The target is a calcium-binding protein from Endozoicomonadaceae.

Target sequence: MDIQHQPSMQNLIEDEIVVDCYDSEEVVSGWYHWLYDQMKFPFTARCIHETRGSLLRVDETVTVTDMGDMDECDAGMRVLIEWKDRTCSVPLEQLVYEGEDKNTQQAIKVWNYWMQQGYSF

Starting minibinder sequence: MTEFEKAYQIALKGALEQLKKNGITDAEQVSIFQKKFKEALKERYEIDAAILKKKGAPLEPIKMARLIYLYVMVRLRPLFRKLRKKLQ

Here is the predicted structure of the unmutated complex.
């Protein structure tokens, strides 16, 4: 299903998210604001892989409360989670969204599509 | 001065520097761009400010300006190109 939408995801990215961007900072800003507009915070997510520099384990459930700081998104989009009464920053691709908000579902799918294509900032 | 106006003045310094670097120094052209820049910045500011207020987060002018500056400059790039073309 999602693979069949890849041409439409490519068009969405090129025509709305990174349109008229010339350099990596502009691409980061485009993604940051588009994701912020689409995702409905807070939402529950589940960790799907472990990465160095993140304390999350596979299958741990967290509450995603906000976008991370844009200054920290130069290597990929980051989100803020609540972890044991503290706020932590984690890569968005470390998480899966299994909730019902369609805009949040689409946003994460489009971001993962971009990451899967191997695009860099 | 309002919180928005503070953020606008910070972002405007960057926008005017970009106009100067690209040879857009005619007063009327600068005024046209500055008006559109303020309108776009205000629209984005209101969206982001509403999100932050709903979450109880503070609205810091410097951070808001940095958050929205590049986004607005990219959105106005067609106008920027149009003004540069008129210099030819």
């Amino acid at each position: 299903m999602d693979i069949q939408h890849q041409p439409s995801m490519q068009n969405l990215i090129e025509d709305e998210i990174v349109v008229d961007c010339y350099d990596s900072e502009e691409v980061v800003s485009g993604w940051y604001h588009w994701l912020y507009d689409q995702m409905k915070f807070p939402f529950t997510a589940r960790c799907i892989h472990e990465t160095r520099g993140s304390l999350l384990r596979v299958d741990e459930t967290v509450t995603v409360t906000d976008m991370g700081d844009m200054d920290e998104c130069d290597a990929g989009m980051r989100v803020l989670i609540e972890w044991k009464d503290r706020t932590c920053s984690v890569p968005l691709e470390q998480l899966v969204y299994e909730g019902e908000d369609k805009n949040t579902q689409q946003a994460i799918k489009v971001w993962n599509y971009w990451m899967q294509q191997g695009y860099s900032f | 001065m309002t919180e928005f106006e503070k953020a606008y003045q910070i972002a405007l310094k960057g926008a005017l520097e970009q106009l100067k670097k690209n040879g857009i120094t005619d007063a009327e052209q600068v005024s046209i761009f500055q008006k559109k820049f303020k309108e776009a910045l205000k629209e984005r500011y209101e969206i982001d400010a509403a999100i932050l207020k709903k979450k109880g987060a503070p609205l810091e002018p410097i951070k808001m300006a940095r958050l929205i500056y590049l986004y607005v400059m990219v959105r106005l790039r067609p106008l920027f190109r149009k003004l540069r073309k008129k210099l030819q």

All structures and binding effects described here were computed, and none was measured.

The first mutant carried Leu67→Phe, and its predicted affinity fell. In the parent, Leu67 on the binder's third helix packed against the target's Tyr32 and His33, and its backbone formed a hydrogen bond with His33. The mutant could not be placed on the target with confidence, so its contacts are unknown. Phenylalanine is also hydrophobic, but its rigid ring may have fitted poorly where leucine lay against the two target rings.

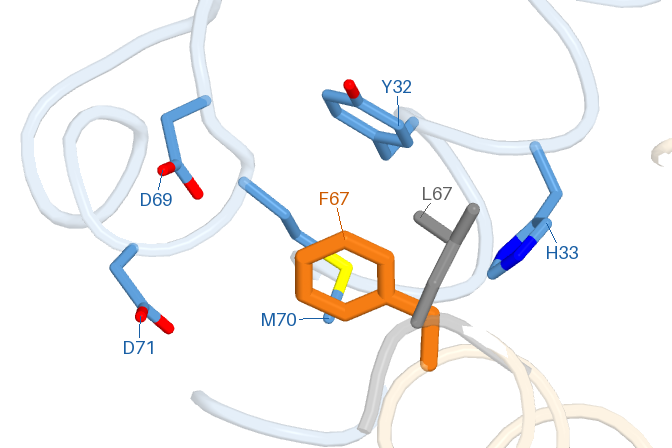
Leu67→Phe near the target's Tyr32, His33 and Met70, with the old side chain in gray, the new one in orange and target residues in blue. The close-ups each come from a single predicted structure, whose polar contacts are dashed; the text follows the consensus of the predictions, so the two can differ.

Arg81→Ile, further along the same helix, also gave a poorer predicted binder. The arginine had made a salt bridge with Asp20 and a hydrogen bond with Tyr22, both in a target loop. No reliable pose emerged for the mutant. An isoleucine side chain has neither a charge nor a hydrogen-bond donor, so losing these polar links is a likely explanation.

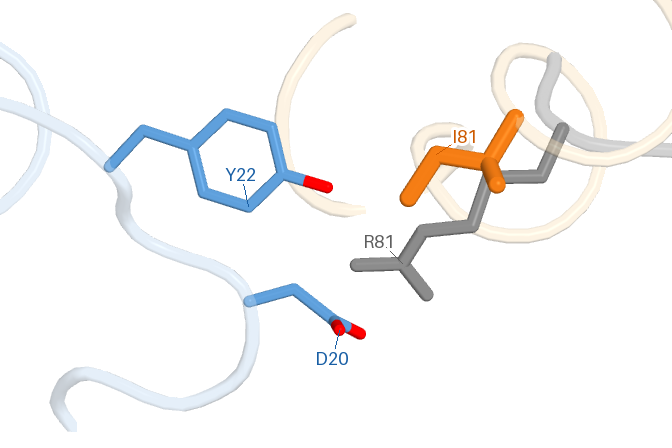
Arg81→Ile beside the target's Asp20 and Tyr22, with the mutant laid onto the parent's pose.

With Ile47→Val and Ile68→Gln together, predicted binding was reduced. Both residues had been marginal at the interface: Ile47 on the second helix grazed the target's Asp37, and Ile68 on the third grazed its His33. The mutant's placement was uncertain, and such faint contacts do little to explain the loss. Neither change can be blamed individually.

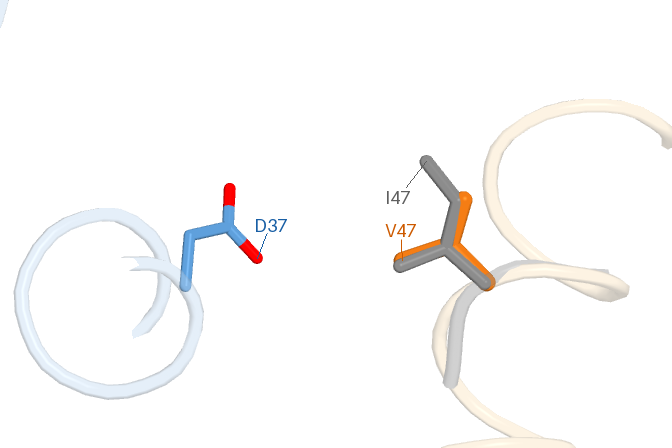
Ile47→Val near the target's Asp37, with the mutant superimposed on the parent's pose.

Leu52→Phe was predicted to destabilize the complex. Leu52, on the binder's second helix, had no consistent contact with the target, and the mutant yielded no trustworthy pose. The bulkier ring might have disturbed the binder's own packing, but the contacts offer no answer.

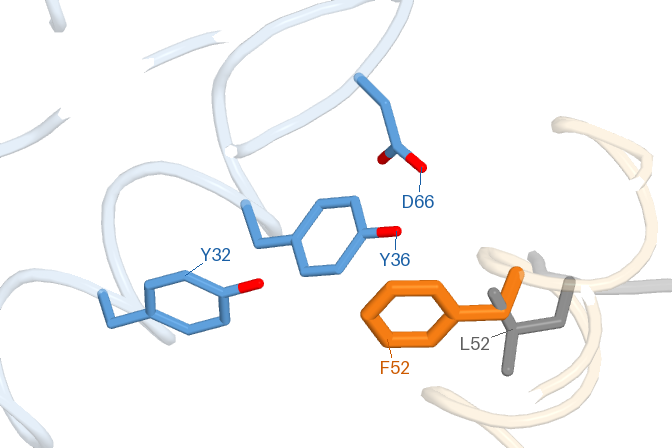
Leu52→Phe with the target's Tyr32, Tyr36 and Asp66, shown with the mutant laid onto the parent's pose.

Next came Ile51→His, and predicted affinity rose sharply. Ile51 on the second helix had packed against the target's Tyr36, and histidine kept the same partner. The gain may therefore reflect the quality of that contact. A flat imidazole ring can lie against a tyrosine ring, and its polarity may suit this acidic surface better than a pure hydrocarbon does. This mutant became the parent.

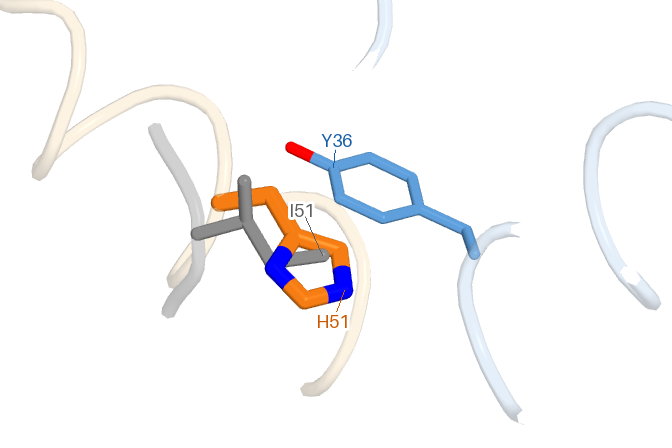
Ile51→His beside the target's Tyr36, with the old binder laid onto the new pose.

Ile68→Val made the modelled interaction stronger. Isoleucine had only brushed the target's His33, and valine, one carbon smaller, had no persistent target contact. Trimming the side chain may have let neighbouring residues settle more comfortably, although the contacts do not show why it helped. The change was carried forward alongside His51.

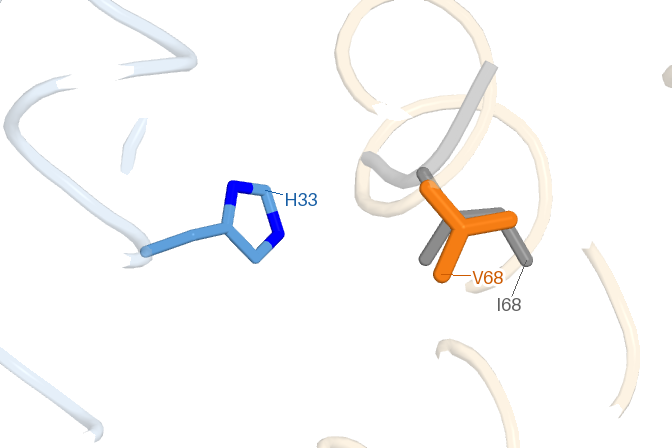
Ile68→Val near the target's His33.

When Val74→Trp was combined with Pro78→Lys, predicted affinity fell steeply. Val74, on the third helix, had nestled against the target's Asp20, Cys21 and Glu26, while Pro78 had lightly touched Asp20. Tryptophan instead packed against Gly30, His33 and Trp34 and formed hydrogen bonds to the backbone of Glu16 and Ile17. Lys78 lay against Glu16 and Val19, making a salt bridge with Glu16.

The binder also shifted on the target. Its Lys63 and Arg66 gained salt bridges with the target's Asp71 and Glu25, respectively, and its Leu70 met Ser29. On the second helix, however, Arg44 lost its hold on the target's His33 and Asp37, and Asp48 lost a hydrogen bond to His33. The new contacts apparently did not make up for the old arrangement. Tryptophan may have been too large for the valine's site, but its effect cannot be separated from that of the lysine.

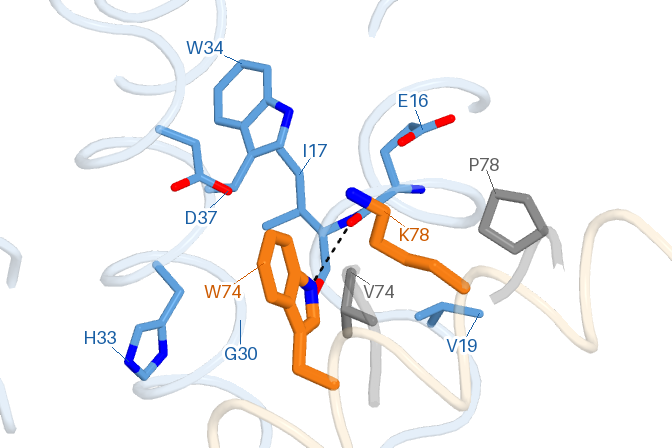
Val74→Trp and Pro78→Lys among the target's Glu16, Ile17, Val19, Gly30, His33 and Trp34, with the old binder laid onto the new pose.

Tyr71→Phe left predicted binding essentially unchanged. Both versions of this third-helix residue packed against the target's His33 and made a backbone hydrogen bond to Ser29. Phenylalanine lacks only the hydroxyl group, which neither contact seemed to need. With no clear gain, the parent kept its tyrosine.

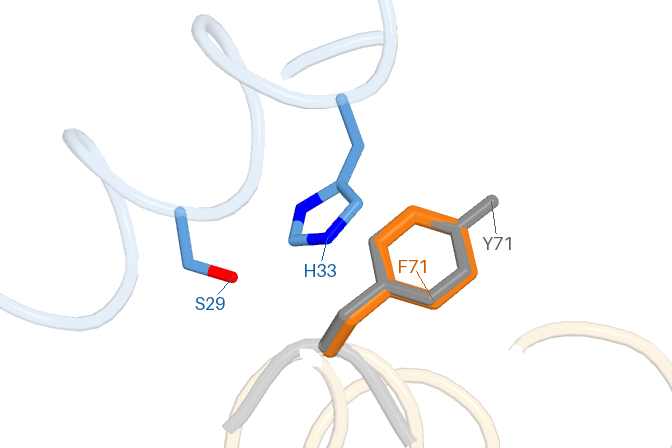
Tyr71→Phe beside the target's Ser29 and His33.

Val74→Arg produced a much poorer predicted binder. In place of valine's packing against the target's Asp20, Cys21 and Glu26, arginine lay against Val19 and formed hydrogen bonds to the backbone of Glu16 and Val19. The pose moved, breaking the salt bridge from the binder's Lys55 to the target's Asp66, along with the backbone hydrogen bonds from Leu67 to His33 and from Tyr71 to Ser29. A positive charge can look attractive beside acidic residues, but here the space available seemed to matter more.

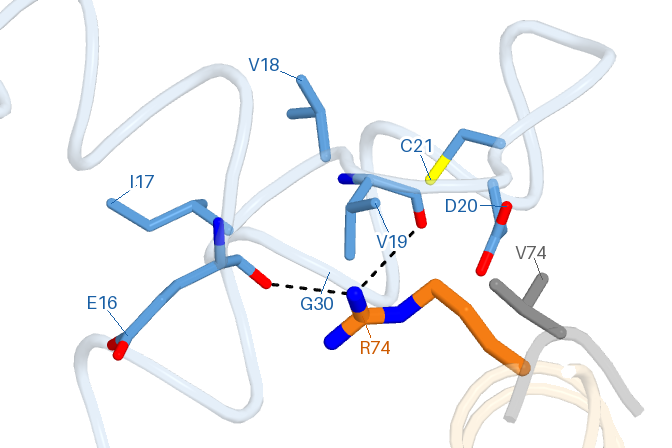
Val74→Arg beside the target's Glu16, Val19, Asp20 and Cys21.

The modelled interaction became far weaker with Arg77→Met. From the third helix, Arg77 had formed a salt bridge with the target's Glu26, donated a hydrogen bond to the backbone of Asp20, and packed against Asp20 and Tyr22. Methionine retained only the packing against Asp20. It is long and flexible like arginine, so the loss probably reflects the missing guanidinium group, which can supply charge, hydrogen bonds and a flat packing surface at once.

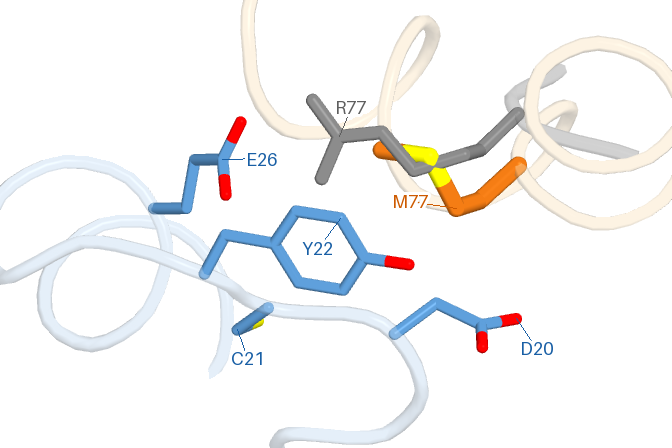
Arg77→Met with the target's Asp20, Cys21, Tyr22 and Glu26.

The pair His51→Gln and Leu67→Arg was predicted to destabilize the complex severely. Gln51 still packed against the target's Tyr36 and added a hydrogen bond to Asp37. Leu67, which in this parent lay against the target's Tyr32 and Met70, lost both contacts on becoming arginine, although its backbone bond to His33 survived. The pose shifted too. Putting a charge into a hydrophobic contact is a plausible cause, but removing the ring at position 51 may also have contributed.

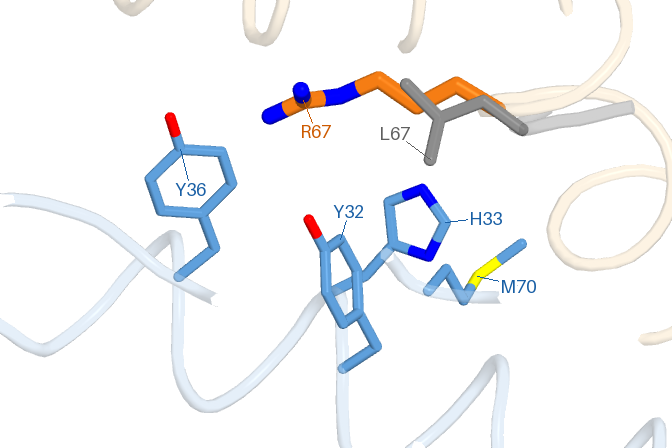
Leu67→Arg among the target's Tyr32, His33, Tyr36 and Met70.

Predicted binding was greatly reduced by Leu67→Pro. Proline still touched the target's Met70, but the packing against Tyr32 and the backbone hydrogen bond to His33 were gone. The binder's Tyr71, a turn away, also lost its backbone bond to Ser29. A new salt bridge from Arg66 to the target's Glu25 and new packing of Leu70 against Ser29 did not compensate. Proline lacks leucine's reach and tends to bend helices, so it may have disturbed this whole stretch.

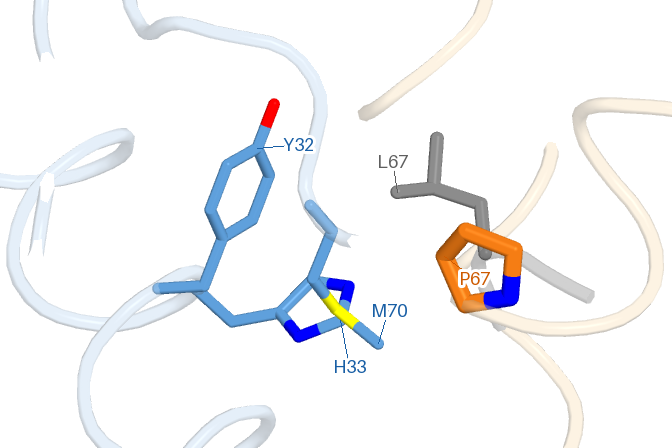
Leu67→Pro beside the target's Tyr32, His33 and Met70.

Lys55→Tyr caused a large fall in predicted affinity. Lys55, on the second helix, had packed against Asp66 in a target strand and formed a salt bridge with it. The mutant had no dependable pose. Tyrosine is neutral and bulky, and the result suggests that this site benefits from a flexible side chain with a positive tip.

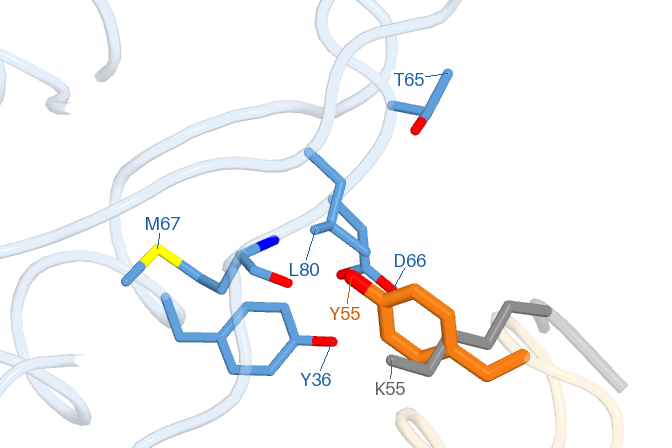
Lys55→Tyr near the target's Tyr36, Thr65, Asp66, Met67 and Leu80, with the mutant laid onto the parent's pose.

With Arg44→Thr, the design was a far poorer predicted binder. Arg44, also on the second helix, had lain against the target's His33 and made a salt bridge with Asp37. The way the mutant would sit on the target remained unresolved. Threonine is uncharged and probably too short to replace either contact.

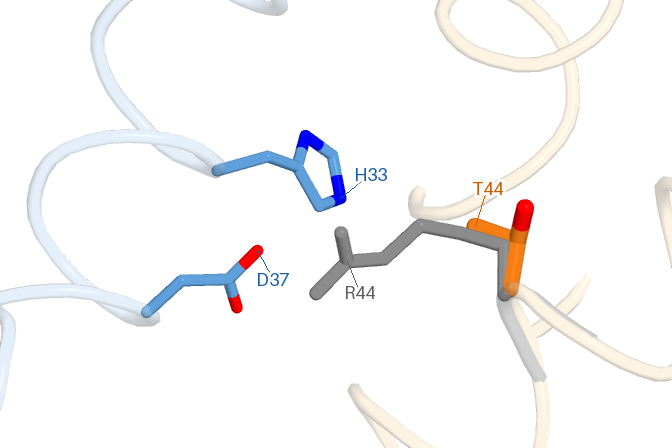
Arg44→Thr near the target's His33 and Asp37, with the mutant superimposed on the parent's pose.

Leu67→Ile weakened the modelled interaction. The backbone hydrogen bond to the target's His33 remained, but the packing against Tyr32 and Met70 disappeared, and the binder's Asp48 came close to the like-charged Asp37 of the target. Isoleucine has the same atoms as leucine but branches nearer the backbone. Taken with the phenylalanine, arginine and proline mutants, this suggests that the site depends on leucine's particular shape as well as its hydrophobicity.

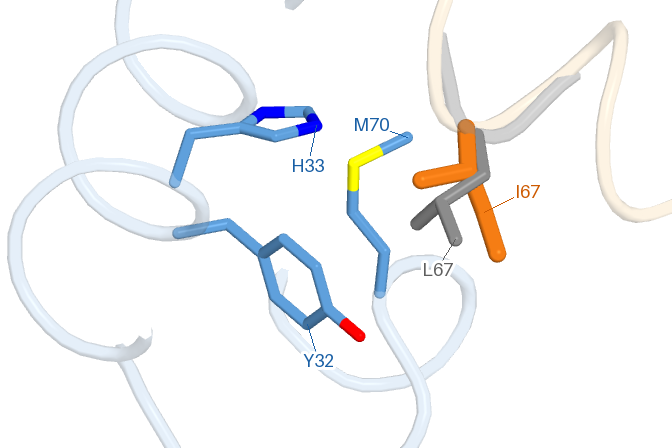
Leu67→Ile with the target's Tyr32, His33 and Met70.

Asp48→Glu and Ile62→Glu were introduced together, and predicted binding improved. On the second helix, Glu48 preserved the aspartate's hydrogen bond to the target's His33 and also packed against it, presumably thanks to its extra methylene group. The binder's Leu67 gained packing against His33 as well, while Glu48 sat near the like-charged Asp37, a possible cost. Position 62 on the third helix had no lasting target contact before or after. Closer packing around His33 may explain the gain, but neither change was tested alone. Both passed into the new parent.

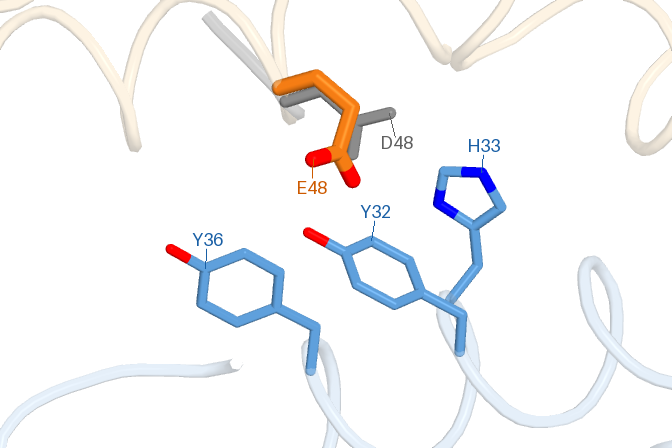
Asp48→Glu beside the target's Tyr32, His33 and Tyr36.

Predicted affinity dropped heavily with Val74→His. Histidine kept the packing against the target's Asp20 and Cys21 but lost Glu26, instead touching Val19 and forming a hydrogen bond to its backbone. The binder's Glu48 was no longer close to the target's Asp37, yet easing that possible repulsion did not rescue the mutant. Like tryptophan and arginine, histidine found a new backbone partner while giving up some of valine's fit, which again points to a site with little spare room.

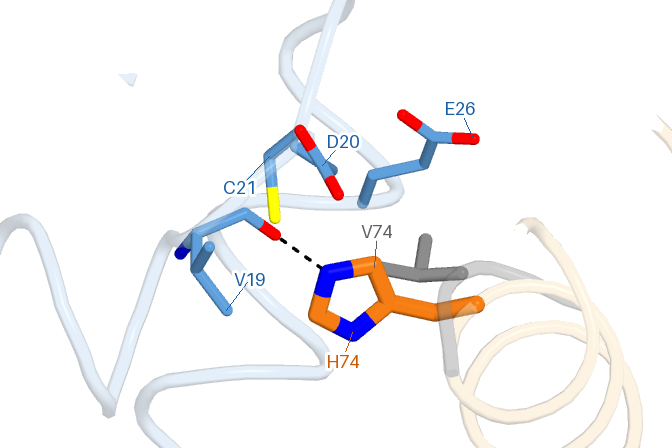
Val74→His among the target's Val19, Asp20, Cys21 and Glu26.

Leu70→Arg together with Val74→Ile made the modelled interaction much weaker. On the parent's third helix, Leu70 had packed against the target's Glu25 and Glu26, next to Val74 on Asp20, Cys21 and Glu26. The mutant could not be positioned reliably, so there was no evidence that arginine paired with either glutamate. Even one extra carbon may be too much at position 74, but the arginine could equally have been responsible.

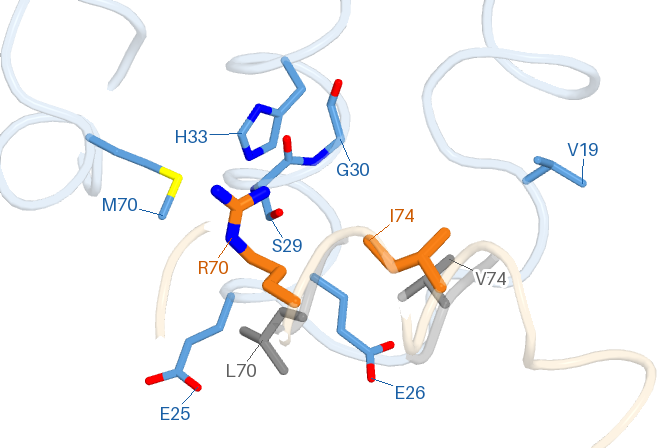
Leu70→Arg and Val74→Ile near the target's Val19, Glu25, Glu26, Ser29 and His33, with the mutant laid onto the parent's pose.

The best design overall carried Asp48→Glu, Ile51→His, Ile62→Glu and Ile68→Val. It was a far better predicted binder than the starting design, and its interface was modelled with confidence.

Final minibinder sequence: MTEFEKAYQIALKGALEQLKKNGITDAEQVSIFQKKFKEALKERYEIEAAHLKKKGAPLEPEKMARLVYLYVMVRLRPLFRKLRKKLQ

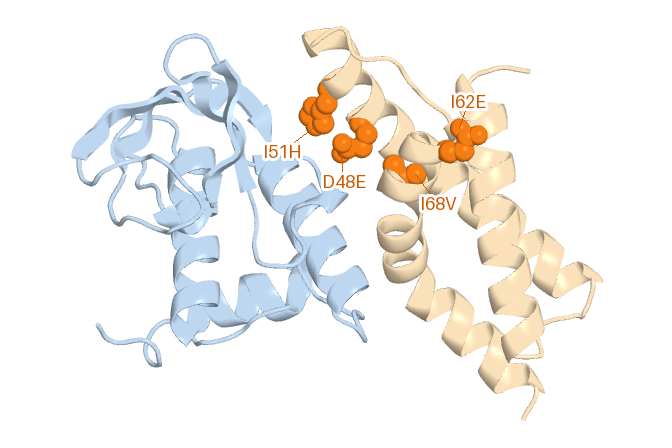
The whole final complex, with the target in pale blue, the binder in pale orange and the side chains that differ from the start as orange spheres.

Against this target, the predictions favor a binder that packs closely around Tyr32, His33 and Tyr36 and meets the surrounding acidic residues with long, positive side chains. On the binder, that means arginine at 44 for the target's Asp37, lysine at 55 for Asp66, arginine at 77 for Glu26 and the Asp20 backbone, and arginine at 81 for Asp20 and Tyr22. A neutral replacement at each of these positions reduced predicted binding. The binder's Lys63 and Arg66 also formed salt bridges in the final model, with the target's Asp69 and Asp71, though neither was varied.

For packing, the predictions favor histidine at binder position 51 against Tyr36, leucine at 67 against Tyr32, His33 and Met70, and a compact valine at 74 against Asp20, Cys21 and Glu26. Either tyrosine or phenylalanine served at 71, and valine was preferred to isoleucine at 68. Glutamates at 48 and 62 were favored as a pair, and Leu70 is best retained on the limited evidence available. The predictions argue against removing the positive anchors, reshaping Leu67 or enlarging Val74, even when the new side chain offers an extra hydrogen bond.